# Substitutions in a nanobody against a ribonuclease P protein

The nanobody covered a patch where a strand ran into a short loop beside two helical segments, a surface mixing small hydrophobic side chains, acidic residues and exposed backbone. The target was the ribonuclease P protein component from Candidatus Kaiserbacteria. All structures and effects described here were computed rather than measured, and real binding may differ.

Target sequence: MTRDVRLKRADVAAFGRPSKRFHGALFSLSVAPLPPVRQWAYACIVSKRVAGKATHRNRIKRRCREAARRSLKEFPPQKPAALVFRAKEAAGEATFADIDADVRALVDKIARTGYNLSQ

Starting nanobody: QVQLVESGGGLVRPGGSLRLSCAASGSTSSINIMGWYRQAPGKQRELVARIYASGSTSYADSVKGRFTISRDNAKNAVYLQMNSLKPEDTAVYYCNAIIADGTGREYWGQGTQVTVSS

Computed backbone of the complex, before any changes:
Amino acid sequence: MTRDVRLKRADVAAFGRPSKRFHGALFSLSVAPLPPVRQWAYACIVSKRVAGKATHRNRIKRRCREAARRSLKEFPPQKPAALVFRAKEAAGEATFADIDADVRALVDKIARTGYNLSQ
Amino acid sequence: QVQLVESGGGLVRPGGSLRLSCAASGSTSSINIMGWYRQAPGKQRELVARIYASGSTSYADSVKGRFTISRDNAKNAVYLQMNSLKPEDTAVYYCNAIIADGTGREYWGQGTQVTVSS
């Protein structure tokens, strides 16, 4: 079912080429095809520009991962997908509720519209 | 599209107060985050205050305890109450809005000048 699956090096290489990019208020989301070993894999990236302290960055990452886990369980992608969430500056002081809503909207959009595979 | 119009800037003495207003118009139903940034001459634009859809707020350390951000969702407006103003607060203040409709677009106002001097 839903899993907290980190992207492997090979999955990251898929993001070396343009796939699809979507923008929420707090995160940008890059999506690429994933080999059919799993239905999805995701990563949450938080730079020092978003939060200077590592403990703060890790908190944002944890909240992003939890939000992604919940949303992907509810709105799984139509085809295997690798998802990379990159925090924007506004995510730095956002509550979990704000993070959850933003991530959920991004995941829902991908589930409804796909990423060039529905053509 | 969203248009943002700031007002309320001006000249004030140190220790004084100003209240900035920013009205949003256009396709405003998906505005999620509103905030204020400022840019002093020769400086980079910096965040002053932000208010999230949840109502939570965040402030730059330099203004905590002196500035208060608030919003009126019915009017699609955001306000910045600036108290105990210092010469270092002199800048052009910009309203910012971030859309939560999957595009993540940011919109900016034209800015309003705040000058704090004797």

Numbering runs sequentially along each chain and follows no antibody scheme. Initially, the binder's CDR1 loop rested on target Ala25, CDR2 lay along target Ala90 to Asp98, and CDR3 made backbone hydrogen bonds with target His23. Each mutant was made from and compared with the baseline, the best design up to that point.

## Y52F and G102E

Binder Tyr52 lay against target Leu26, Glu93, Ala94 and Asp98 and hydrogen-bonded to the Ala90 backbone, while binder Gly102 paired with the backbone of target His23. With Y52F and G102E, computed binding went down sharply. The nanobody could not be placed reliably, and either the lost hydroxyl or the added glutamate may have been responsible.

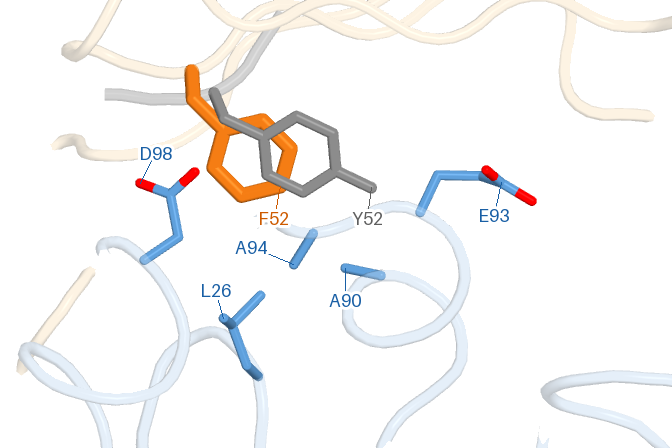
Y52F overlaid on the starting pose near target Ala90, Glu93 and Asp98, with the old side chain gray, the new one orange and target residues blue. Only one of the repeated predictions is pictured each time, with dashes for its possible hydrogen bonds; the text goes by what most predictions agree on, which may be fewer bonds.

## N32M

N32M replaced a polar CDR1 asparagine that touched target Ala25. It was expected to enhance affinity, and the mutant became the baseline. Met32 kept that contact and reached target Asp98 and Asp102, although binder Ile33 lost touch with target Ala25. The longer, nonpolar side chain probably bridged the target's loop and helix.

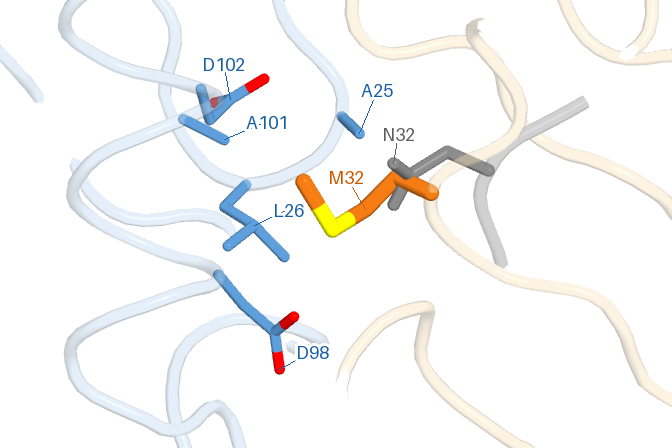
N32M beside target Ala25, Asp98 and Asp102.

## Y52I and S58A

Y52I removed the ring that lay on target Glu93, Ala94 and Asp98 and bonded to Ala90, and S58A trimmed a serine resting on target Glu93. Computed binding was about unchanged, so neither was kept. Ile52 preserved the packing without the hydrogen bond, and Ala58 only grazed target Glu93. New contacts from binder Met32, Ile33 and Ser56, to target Leu26, Ala25 and Glu93 respectively, may have offset the losses.

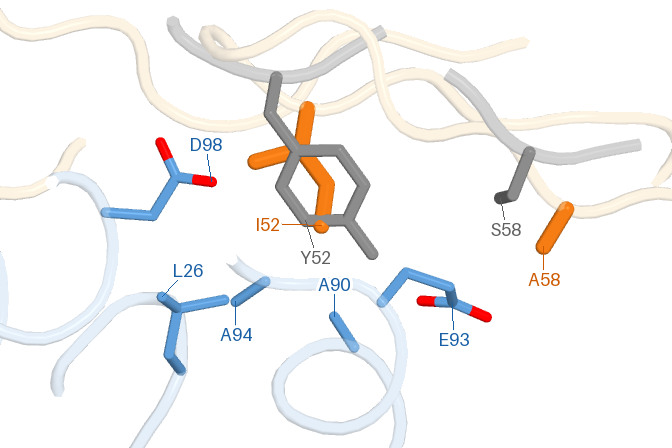
Y52I and S58A beside target Ala90, Glu93, Ala94 and Asp98.

## Y52V and D101F

Y52V shrank the same tyrosine, while D101F put a ring in place of a CDR3 aspartate that brushed target Ala105. The pair was predicted to destabilize the complex greatly. No dependable arrangement emerged. Valine may have been too short to pack as isoleucine had, but its effect could not be separated from that of the phenylalanine.

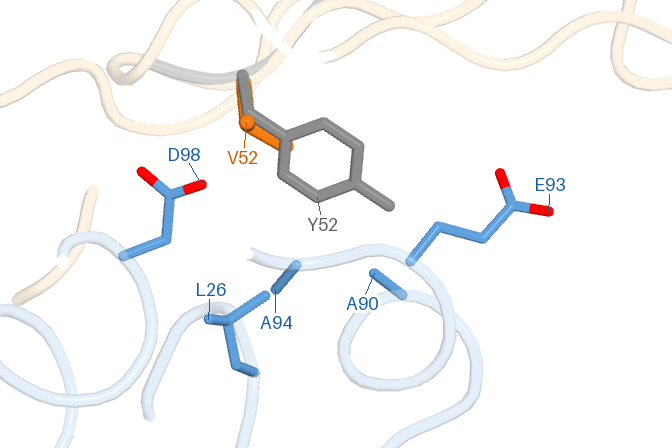
Y52V overlaid on the baseline pose near target Glu93, Ala94 and Asp98.

## A53G and E106D

Binder Ala53 lightly touched target Asp98, and binder Glu106 had no lasting target contact. Shortening both, through A53G and E106D, gave a mutant that underperformed in silico. Their contacts stayed as before, and binder Met32 gained one with target Leu26, which did not explain the decline. Glycine may have made CDR2 more flexible.

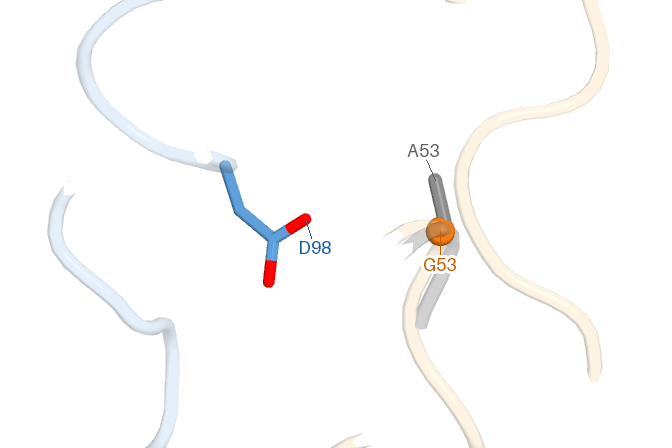
A53G beside target Asp98.

## M32S and G104A

M32S shortened the methionine spanning target Ala25, Asp98 and Asp102, and G104A added a methyl group where the binder's backbone bonded to target His23. Together they were expected to reduce affinity substantially. Ser32 scarcely reached target Ala25, and Ala104 leaned on target His23 without the hydrogen bond. Either loss could have mattered, and new contacts from binder Ile33 to target Ala25 and binder Ser56 to target Asp98 apparently did not compensate.

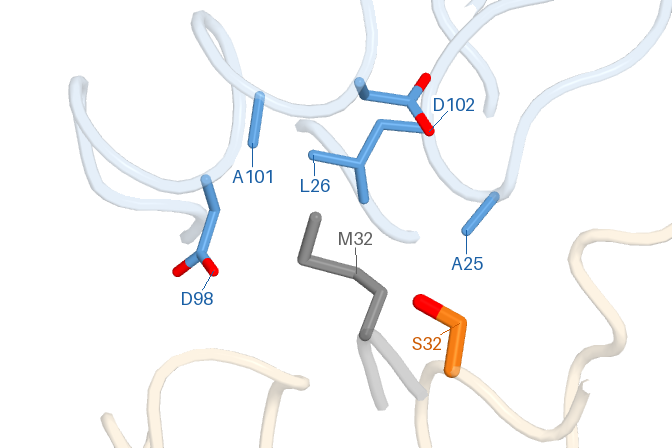
M32S beside target Ala25, Asp98 and Asp102.

## S29F and M32L

S29F enlarged a CDR1 serine with no persistent target contact, while M32L exchanged the methionine on target Ala25, Asp98 and Asp102 for a branched side chain. This mutant was predicted to stabilize the complex, and both substitutions entered the baseline. Leu32 nestled against target Ala25, Leu26 and Asp98, whereas Phe29 found no steady partner. Trading an acidic neighbor for a hydrophobic one plausibly helped, but neither substitution was tested alone.

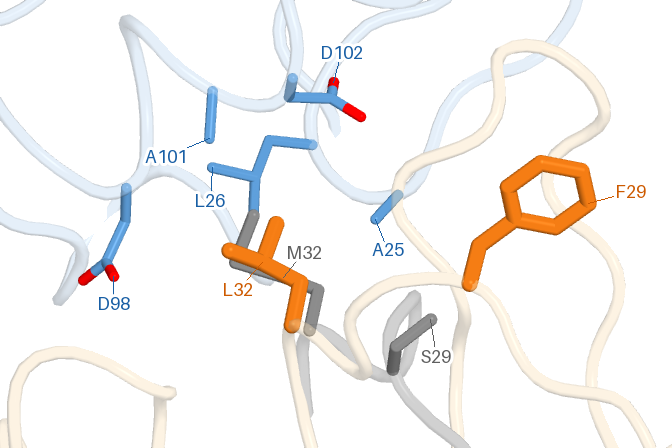
S29F and M32L with target Ala25, Leu26 and Asp98.

## G102R

In the new baseline, binder Gly102 skimmed target His23, Ala105, Leu106 and Lys109. G102R introduced a long, positively charged side chain there, and computed binding went down steeply. The complex had no well-defined geometry. Crowding was a likely cause, perhaps compounded by repulsion from target Lys109.

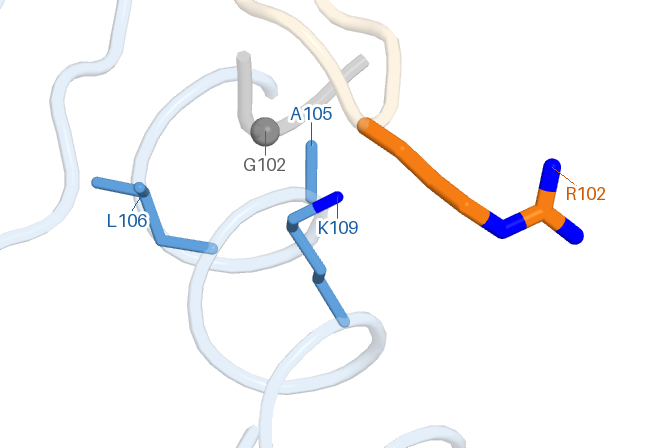
G102R overlaid on the baseline pose near target Ala105, Leu106 and Lys109.

## L32I and Y52R

L32I moved the branch of the leucine touching target Ala25, Leu26 and Asp98, and Y52R replaced the tyrosine covering target Ala90, Glu93, Ala94 and Asp98. The mutant underperformed badly in silico. Its placement was too uncertain to read contacts from, though packing could have suffered at either site.

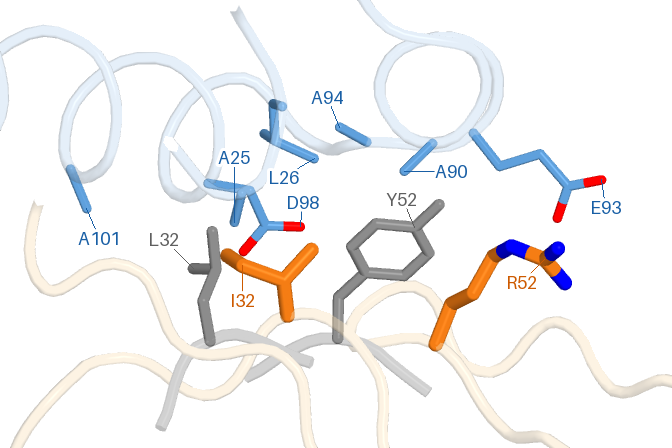
L32I and Y52R with target Ala25, Leu26, Glu93 and Asp98.

## R50H

Binder Arg50 formed a salt bridge with target Glu89 and rested against Ala90. R50H was predicted to destabilize the complex severely, and no trustworthy binding mode remained. Histidine is shorter and mostly uncharged at neutral pH, so it probably could not sustain the salt bridge.

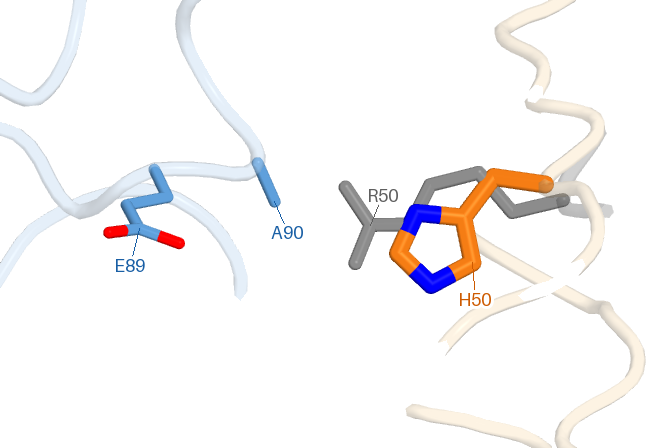
R50H beside target Glu89 and Ala90.

## G102Y

G102Y put an aromatic ring on the glycine lying near target His23, Ala105, Leu106 and Lys109. It was expected to reduce affinity by a wide margin. Yet Tyr102 made a backbone hydrogen bond with target His23 and pressed against Lys109, so the contacts offered no explanation. Accommodating the ring may have strained CDR3.

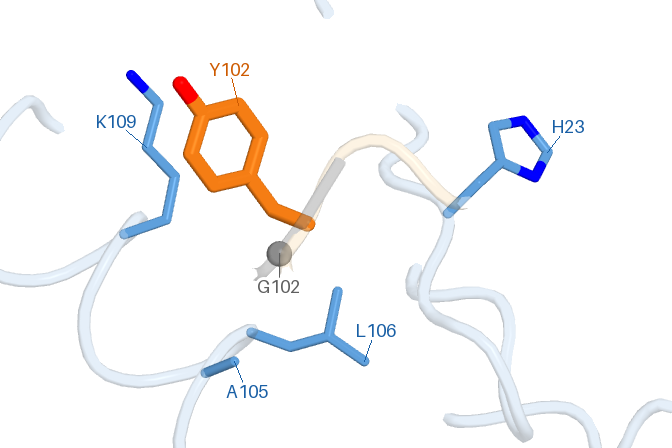
G102Y beside target His23, Ala105, Leu106 and Lys109.

## Y52N

Y52N placed a small amide where tyrosine had bonded to the backbone of target Ala90 and covered Glu93, Ala94 and Asp98. Computed binding went far down, leaving the nanobody's position unresolved. Asparagine can form hydrogen bonds, but it presumably lacked the nonpolar bulk that tyrosine and isoleucine shared.

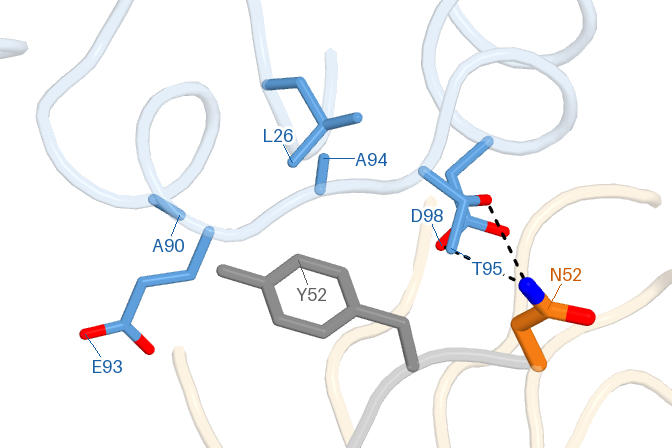
Y52N beside target Ala90, Glu93, Ala94 and Asp98.

## S58G and G102S

S58G removed the side chain touching target Glu93, and G102S added a small one near target His23 and Ala105. In silico, the pair underperformed heavily, and no contacts could be assigned with confidence. Even serine may have been too much at binder position 102, or the new glycine may have loosened CDR2.

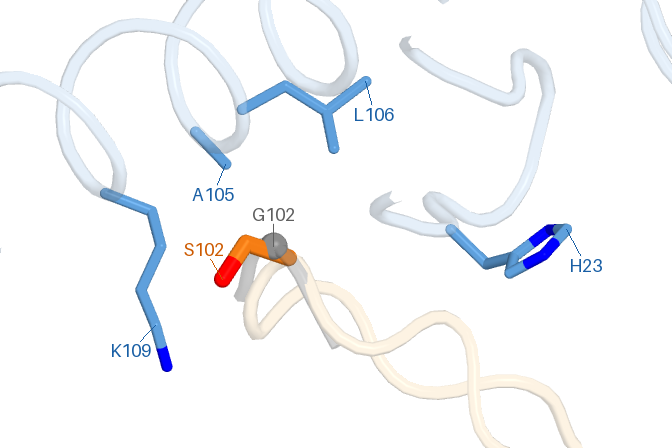
G102S beside target His23, Ala105, Leu106 and Lys109.

## L32V

L32V shortened the leucine that met target Ala25, Leu26 and Asp98. The change was predicted to destabilize the complex strongly. Val32 reached only target Ala25. Binder Ser54 also lost its hydrogen bond and packing with target Thr95, and binder Ser56 its bond to the backbone of target Glu93. This suggested that reach at position 32 helped seat CDR2 as well.

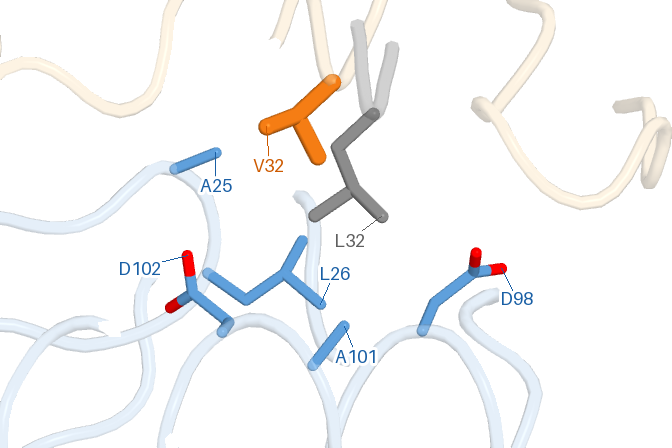
L32V beside target Ala25, Leu26 and Asp98.

## G102I

G102I brought a hydrophobic side chain to the glycine that brushed target His23, Ala105, Leu106 and Lys109. Computed binding went down drastically, with no credible fit between the proteins. Since charged, aromatic and aliphatic replacements had all fared poorly, the site probably depended on glycine's small size or backbone freedom.

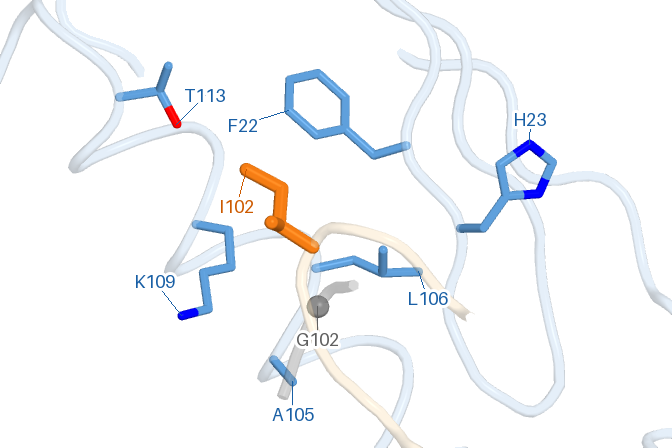
G102I beside target Phe22, His23, Leu106 and Lys109.

## L32I

On its own, L32I changed the shape but not the size of the side chain on target Ala25, Leu26 and Asp98. It was expected to reduce affinity greatly. Ile32 kept target Leu26 and Asp98 but lost Ala25, and binder Tyr52 no longer packed against target Ala90. Isoleucine, like valine, branches next to the backbone, a shape that seemed to fit poorly here.

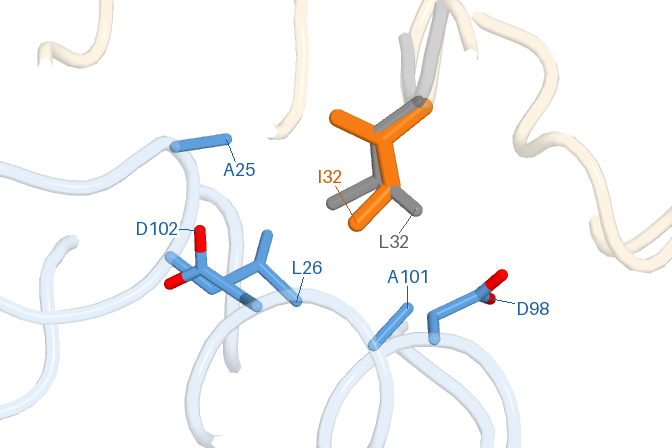
L32I beside target Ala25, Leu26 and Asp98.

## Y52R

Y52R alone set a positive charge where tyrosine had contacted target Ala90, Glu93, Ala94 and Asp98. The mutant underperformed by a large margin in silico and settled into no convincing orientation. Despite its acidic residues, this patch appeared to need nonpolar packing more than an opposite charge.

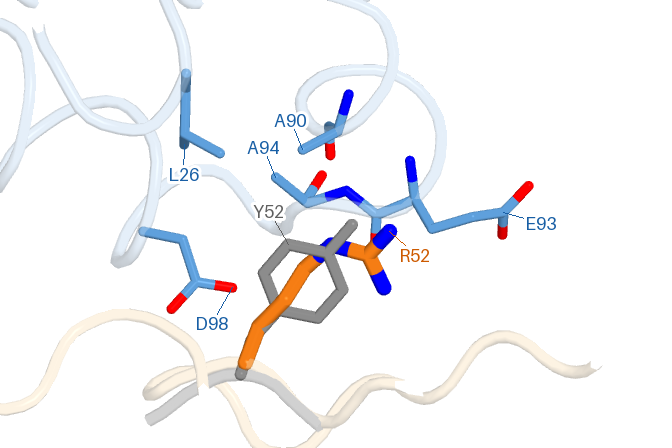
Y52R overlaid on the baseline pose near target Ala90, Glu93, Ala94 and Asp98.

## The resulting design

The best design overall carried S29F and N32L, the latter reached by way of methionine. It far outperformed the starting nanobody in silico, although its interface was predicted with only moderate confidence.

Final nanobody: QVQLVESGGGLVRPGGSLRLSCAASGSTFSILIMGWYRQAPGKQRELVARIYASGSTSYADSVKGRFTISRDNAKNAVYLQMNSLKPEDTAVYYCNAIIADGTGREYWGQGTQVTVSS

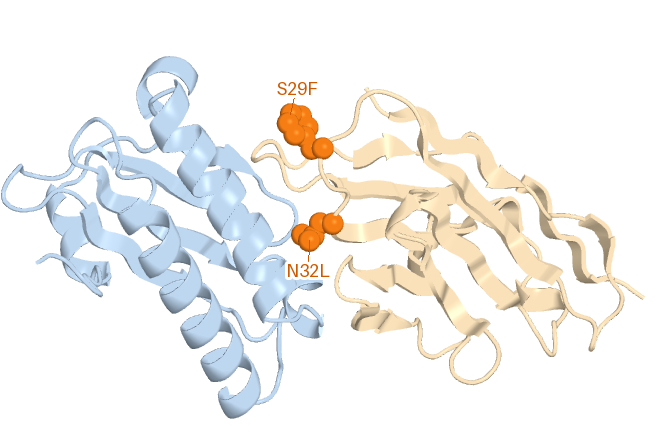
The whole final complex, with the target pale blue, the binder pale orange and the side chains from S29F and N32L as orange spheres.

## What this target wants from a binder

The predictions favored a hydrophobic side chain at binder position 32, long enough to span target Ala25 and Asp98. Methionine served, and leucine, which also met target Leu26, did best in the company of binder Phe29, whose own contribution remained unknown.

In CDR2, they favored Arg50 for its salt bridge to target Glu89, and a sizable, largely nonpolar residue at position 52. Tyrosine there also bonded to the target's backbone, though isoleucine did about as well when paired with S58A. Binder Ser54 added hydrogen bonds to target Thr95 and Asp98, and binder Ser56 and Ser58 engaged target Glu93. In CDR3, the favored arrangement had Ile98 against target Ala25, binder Gly104 bonded to the backbone of target His23, and glycine at binder position 102.

The predictions argued against valine or isoleucine at binder position 32, histidine at 50, asparagine or arginine at 52, and bulky side chains, perhaps any side chain, at 102.